Scientist: A phenylalanine on one of the target's helices marks this site, with leucines nearby. The target is a bacterial rRNA small subunit methyltransferase F RNA-binding PUA-like domain-containing protein, possibly just one domain of it.

Target sequence: MPVSPELRQQIIDFYAQQFGIPESFLDGLLIETNKEEVWGATGSLLPGIYSARAVGLRICRNFHGGFKPTSVFLAALGPLVSRSRIDVELDDLRSLLMGQRIAYSGSEAGYVALVYQGDILGCGRCHDGKLHALIPTGRRRELLEILAPHL

Starting 66-residue minibinder: MSRERFFEILEEAYEILKEKPLTIKEVKKFFEKNGIEKEEQNEAFIAFLIYVYIVSGLPPKLLKDN

Computed backbone of the complex, before any changes:
Amino acid sequence: MPVSPELRQQIIDFYAQQFGIPESFLDGLLIETNKEEVWGATGSLLPGIYSARAVGLRICRNFHGGFKPTSVFLAALGPLVSRSRIDVELDDLRSLLMGQRIAYSGSEAGYVALVYQGDILGCGRCHDGKLHALIPTGRRRELLEILAPHL
Amino acid sequence: MSRERFFEILEEAYEILKEKPLTIKEVKKFFEKNGIEKEEQNEAFIAFLIYVYIVSGLPPKLLKDN
Repeated sequence: MPVSPELRQQIIDFYAQQFGIPESFLDGLLIETNKEEVWGATGSLLPGIYSARAVGLRICRNFHGGFKPTSVFLAALGPLVSRSRIDVELDDLRSLLMGQRIAYSGSEAGYVALVYQGDILGCGRCHDGKLHALIPTGRRRELLEILAPHL
Repeated sequence: MSRERFFEILEEAYEILKEKPLTIKEVKKFFEKNGIEKEEQNEAFIAFLIYVYIVSGLPPKLLKDN
């Protein structure tokens, strides 16, 4: 079901504040929730283009302590992400995709975008001087296959 | 415009992107040339990003605007 106007704005603000995604790009999304799962789809501002949602992705999970971004949404909208980016080298990327935590001494905290050679591959989390990936296991396997020529 | 026409526009933009990197402004200019009004270009761009991700399995590669 569609989110309330208040929840909609909180989601848009979260992505603008945490990841620098301009609010104007999200104004046209249909944002719906099913329990804690939040979905976004195009089509609200283009009524003549689709009779149904053309494409949709999970945007985040909504829980009482805030929002947990999905890796798929960050990756797909990667060209719009300007904040909370962590560039990782190949060896560290391999460790992260294998489910390991790596040392992190930078200034970013909380949820971050994992960047490899300019591409956002998904979400990560910084805490207590460590970085780990929040990319689902199946997607991590796909990414390792896509990157195999470079590994 | 029709759904088929819209997806033709997305596919054409993706074919251009395969040949050379584009900025967000250049993609929006392509949308405008193909009849997507300025007020809908941000939503069309999001649809394009999702489309590219679904069909390629990789994040879209675009140049940053200045």

Colleague: That is the target's F25, which meets the binder's third helix. All the structures and effects here come from computational prediction, and no experiment confirms them.

Scientist: What does K61->Y do, in the binder's tail?

Colleague: The calculation disfavors it. K61 forms a salt bridge with the target's D119, whereas tyrosine only grazes that residue. Losing the charge pair is the likely cost.

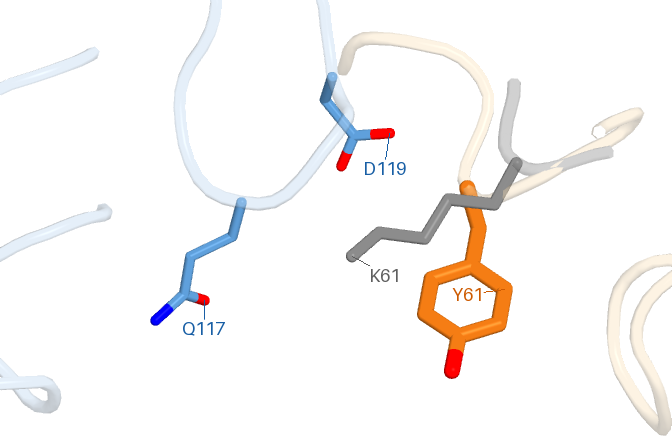
K61->Y near target Q117 and D119, with the old side chain gray, the new one orange and target residues blue. In every panel, a dashed line is a polar contact in that particular model; a bond that most other predictions lack is treated as absent in the text.

Scientist: And A47->K + I50->M, in the third helix?

Colleague: That mutant is disfavored relative to the start. Lysine touches the target's T42, as alanine does, while methionine trades target V55 for L29 and T42, keeping L57. The pose shifts, and binder N42 loses its hydrogen bond to the target's S24 backbone. This mutant alone cannot separate the two effects.

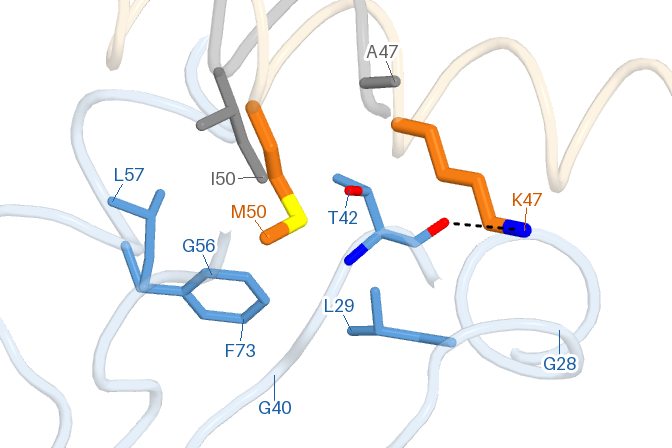
A47->K + I50->M with target L29, T42 and L57.

Scientist: How does I46->L fare?

Colleague: It is disfavored too. Isoleucine rests against the target's F25, T42 and L77; leucine keeps only T42 and picks up L29. The two are the same size, so where the side chain branches probably matters.

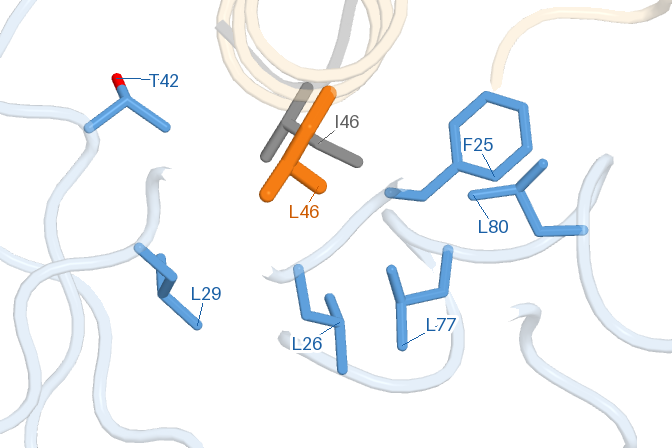
I46->L among target F25, L29, T42 and L77.

Scientist: What about I50->G?

Colleague: The calculation goes against it, and no reliable binding arrangement emerges. Glycine has no side chain to cover the target's V55 and L57 as isoleucine does, and it may also loosen the helix.

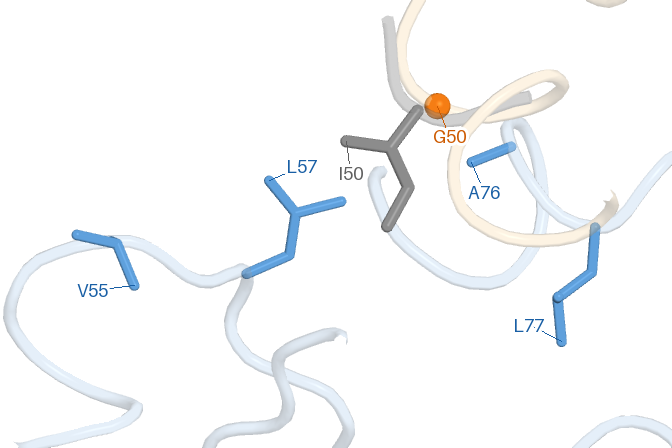
I50->G beside target V55 and L57.

Scientist: And L49->F?

Colleague: Disfavored, with the binder's placement left uncertain. L49 nestles against the target's L77, P79 and L80, where a rigid ring may fit poorly despite being hydrophobic.

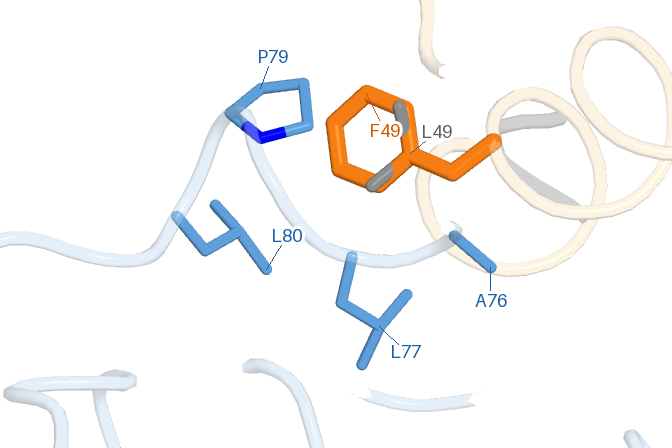
L49->F with target L77, P79 and L80.

Scientist: What happens with I46->Q?

Colleague: It is strongly disfavored, and the model cannot settle on a complex. A polar amide between the target's F25 and L77 would presumably shed water without finding hydrogen-bond partners.

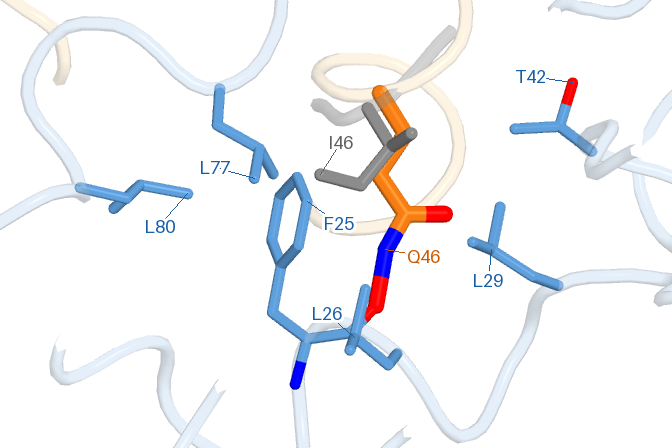
I46->Q near target F25, T42 and L77.

Scientist: And I50->M by itself?

Colleague: The calculation favors it, so it becomes the best design so far. Methionine keeps the target's V55 and L57 and adds G56, while binder I54 now reaches L57. Its long, flexible chain seems to follow this strand better. That also points to A47->K as the liability in the earlier pair.

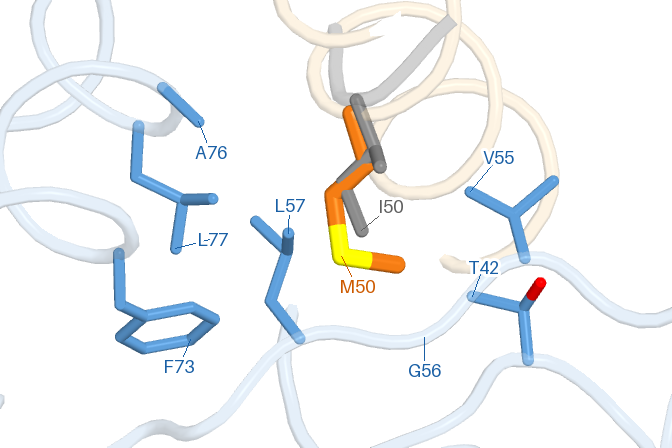
I50->M along target V55, G56 and L57.

Scientist: With that methionine in place, what does E40->Y do?

Colleague: It is favored and carried forward. Glutamate touches just the target's L45, while tyrosine spreads over L45, L46 and P47, a nonpolar stretch of loop that plausibly suits a ring. Binder R3 also gains a hydrogen bond to the target's R53 backbone.

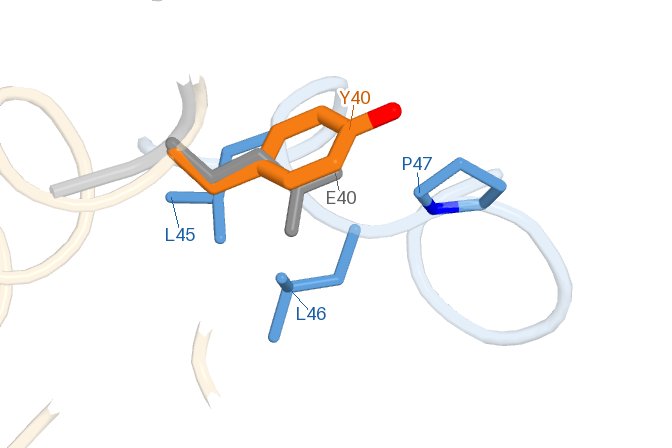
E40->Y beside target L45, L46 and P47.

Scientist: How about A47->G?

Colleague: This is favored as well, and joins the best design so far. Alanine presses on the target's T42, while glycine merely brushes T42 and V55. Binder I46 now reaches target L29, and M50 reaches F73, so removing the methyl may let the helix sit closer.

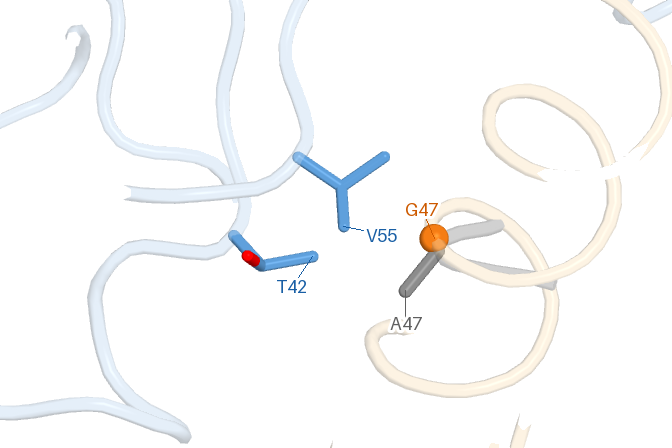
A47->G near target T42 and V55.

Scientist: What does E43->K do?

Colleague: The calculation heavily disfavors it. E43 hydrogen-bonds to the backbone of the target's G43, S44 and L45, and to the S44 side chain. Lysine loses all those bonds, and binder Y53 loses its bond to target R139. A carboxylate can accept hydrogen bonds from backbone NH groups, which lysine's charged amine cannot.

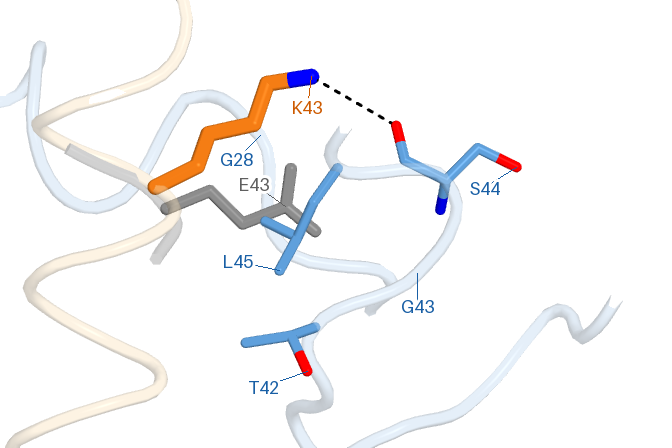
E43->K at the target loop containing G43, S44 and L45.

Scientist: And F6->T, on the binder's first helix?

Colleague: Strongly disfavored. Phenylalanine spans the target's T42, L45 and L46, but threonine touches only L46. Binder F7, I46 and M50 lose contacts too, suggesting that the ring helps seat both helices.

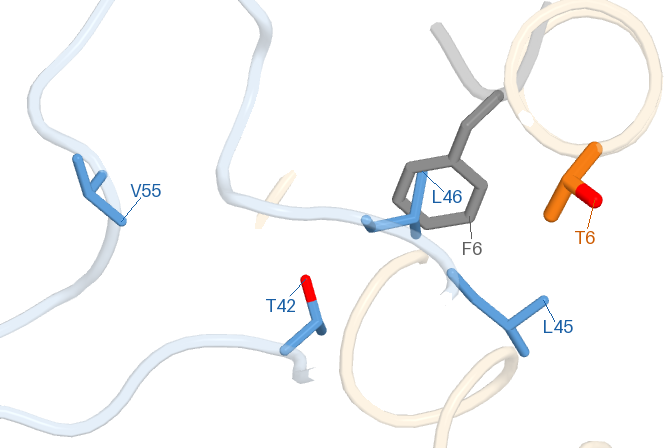
F6->T with target T42, L45 and L46.

Scientist: Where does L49->Y land?

Colleague: It is disfavored by a wide margin, with no dependable docking. As with phenylalanine, the ring probably cannot reproduce leucine's fit against the target's L77, P79 and L80.

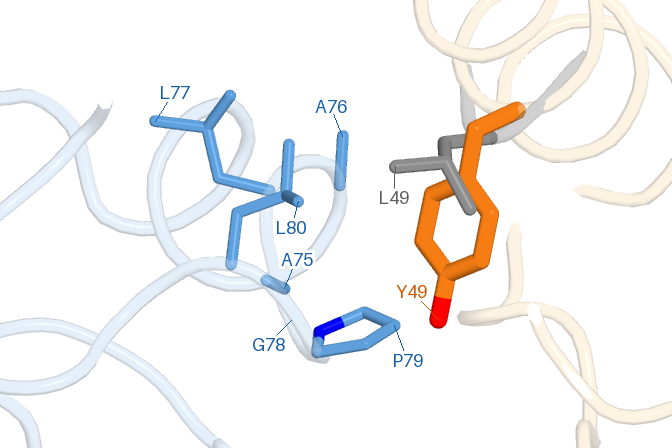
L49->Y near target L77, P79 and L80.

Scientist: What about F45->A + M50->Q?

Colleague: The pair is heavily disfavored and leaves the complex uncertain. Alanine removes the ring that covers the target's F25 and L80, and glutamine brings a polar group to where methionine meets V55, G56, L57 and F73. Either mutation could be responsible.

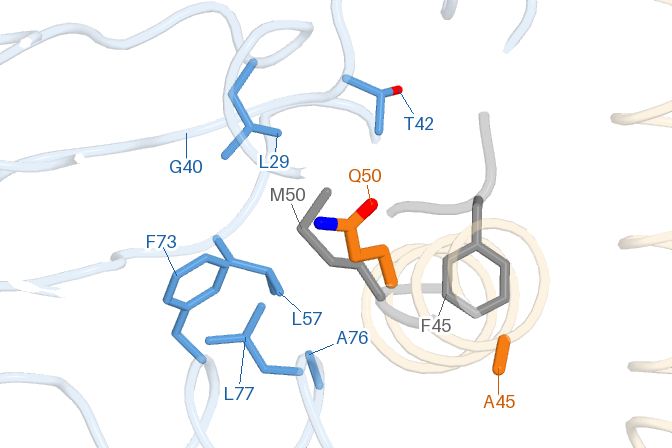
F45->A + M50->Q with target L57, F73 and L77.

Scientist: And P60->L, back in the tail?

Colleague: The calculation disfavors it. Proline lies against the target's A76, whereas leucine finds no consistent partner, and binder K61 loses a hydrogen bond to the target's Q117 backbone. Proline's rigidity may hold this loop in position.

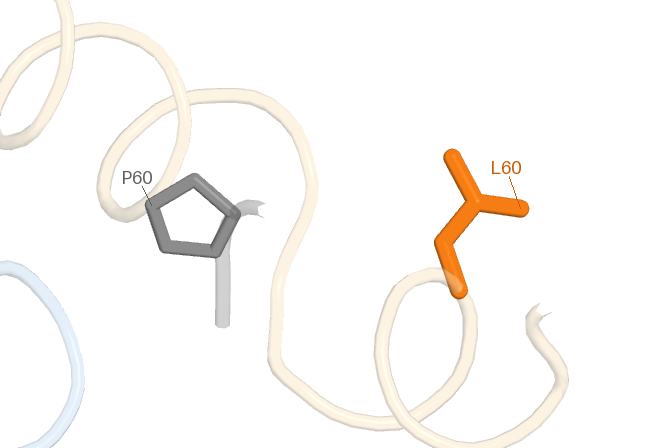
P60->L, with the old binder laid onto the new pose and no target residue close enough to draw.

Scientist: How does I46->W + G47->I fare?

Colleague: It is strongly disfavored, with no trustworthy placement. I46 already contacts the target's F25, L29 and L77, and G47 sits by T42 and V55. Enlarging both probably crowds the interface, though their shares cannot be separated.

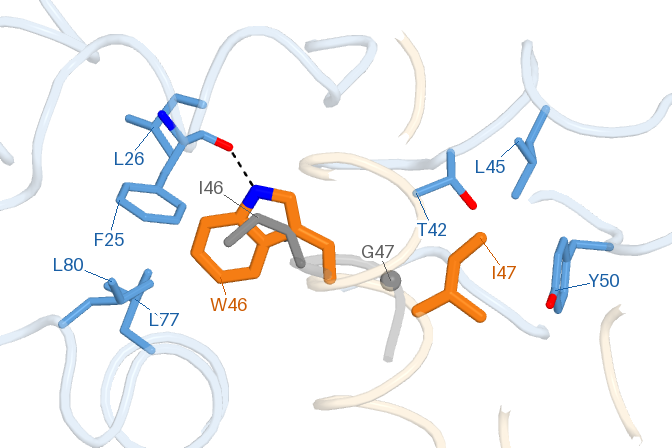
I46->W + G47->I among target F25, T42 and L77.

Scientist: What about L49->W?

Colleague: Again the calculation is strongly against it, and the docking is unresolved. Tryptophan is the third aromatic disfavored in leucine's place, suggesting that the surface around target L77, P79 and L80 accommodates rings poorly.

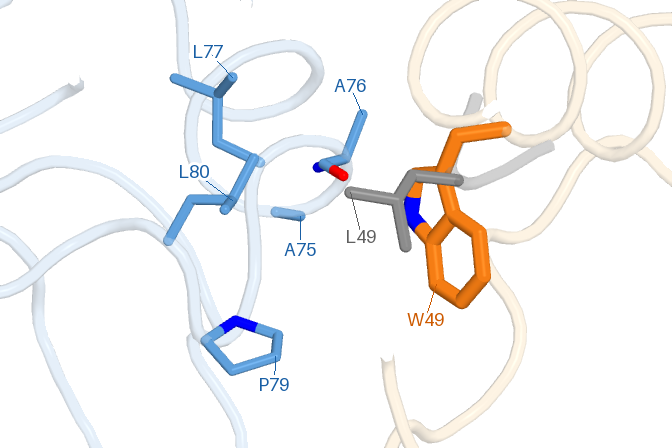
L49->W beside target L77, P79 and L80.

Scientist: And F45->L + I46->V?

Colleague: This mutant is favored and becomes the best design so far. The binder's new L45 keeps the target's F25 but gives up L80, while V46 retains F25, L29 and L77. The contacts don't explain the gain, and neither mutation can be credited alone. Valine does share isoleucine's branching next to the backbone, which leucine lacks.

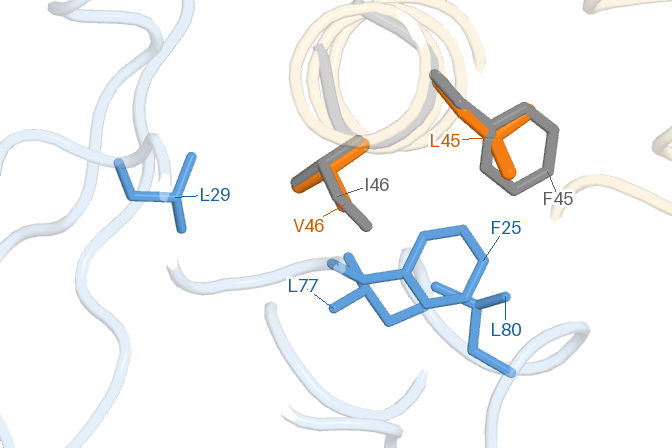
F45->L + I46->V with target F25, L29, L77 and L80.

Scientist: On that background, what does L49->P do?

Colleague: It is heavily disfavored. Leucine here contacts the target's P79 and L80, while proline just skims A76. Binder N42 also loses a hydrogen bond to target S24, and the new contacts elsewhere don't compensate. Proline probably distorts the helix.

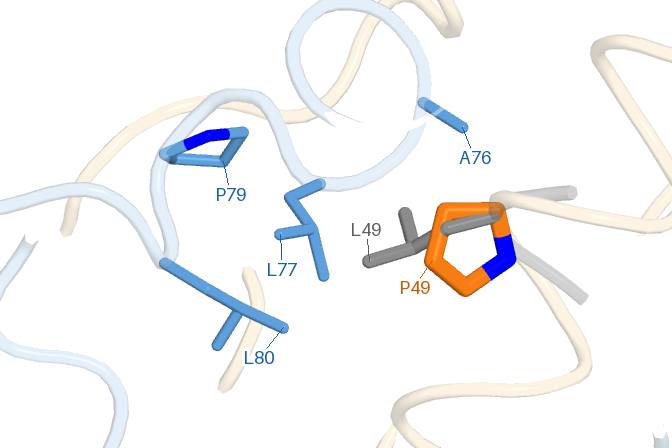
L49->P near target A76, P79 and L80.

Scientist: And L49->V?

Colleague: The calculation strongly disfavors it and yields no convincing complex. Valine may be too short to reach the target's P79 and L80. Together with the aromatics and proline, that suggests a need for leucine's particular length and shape.

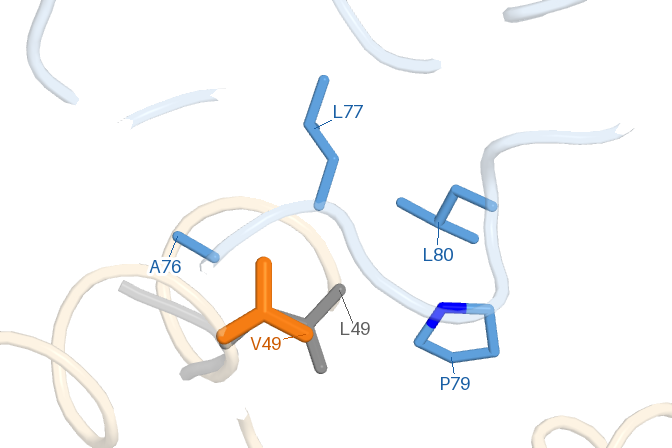
L49->V with target P79 and L80.

Scientist: So which design comes out best overall?

Colleague: The one carrying E40->Y + F45->L + I46->V + A47->G + I50->M. The calculation favors it far above the start, and its predicted interface is confident.

Final sequence: MSRERFFEILEEAYEILKEKPLTIKEVKKFFEKNGIEKEYQNEALVGFLMYVYIVSGLPPKLLKDN

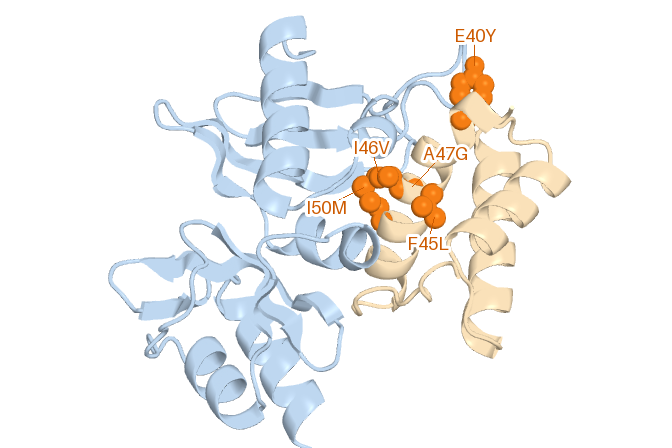
The whole final complex, with the target pale blue, the binder pale orange and side chains that differ from the start as orange spheres.

Scientist: What does this target want from a binder?

Colleague: The predictions favor a helix with closely fitted nonpolar side chains. On the binder, that means leucine at 49 against target P79 and L80, methionine at 50 along V55 to L57, and glycine at 47 beside T42. At 46 they favor a compact beta-branched residue facing target F25 and L77, with the best result from valine paired with leucine at 45.

Around that core, they favor aromatics at binder positions 6 and 40 over the target's L45 loop, and glutamate at 43 bonding to that loop's backbone. In the binder's tail, they favor proline at 60 and lysine at 61 opposite target D119. Binder N42 and Y53 contact target S24 and A76 respectively, but no mutant tests them.

The changes to avoid, by these predictions, are rings, proline or valine at 49, glutamine or leucine at 46, glycine at 50, threonine at 6, a charge reversal at 43 and probably any bulk at 47.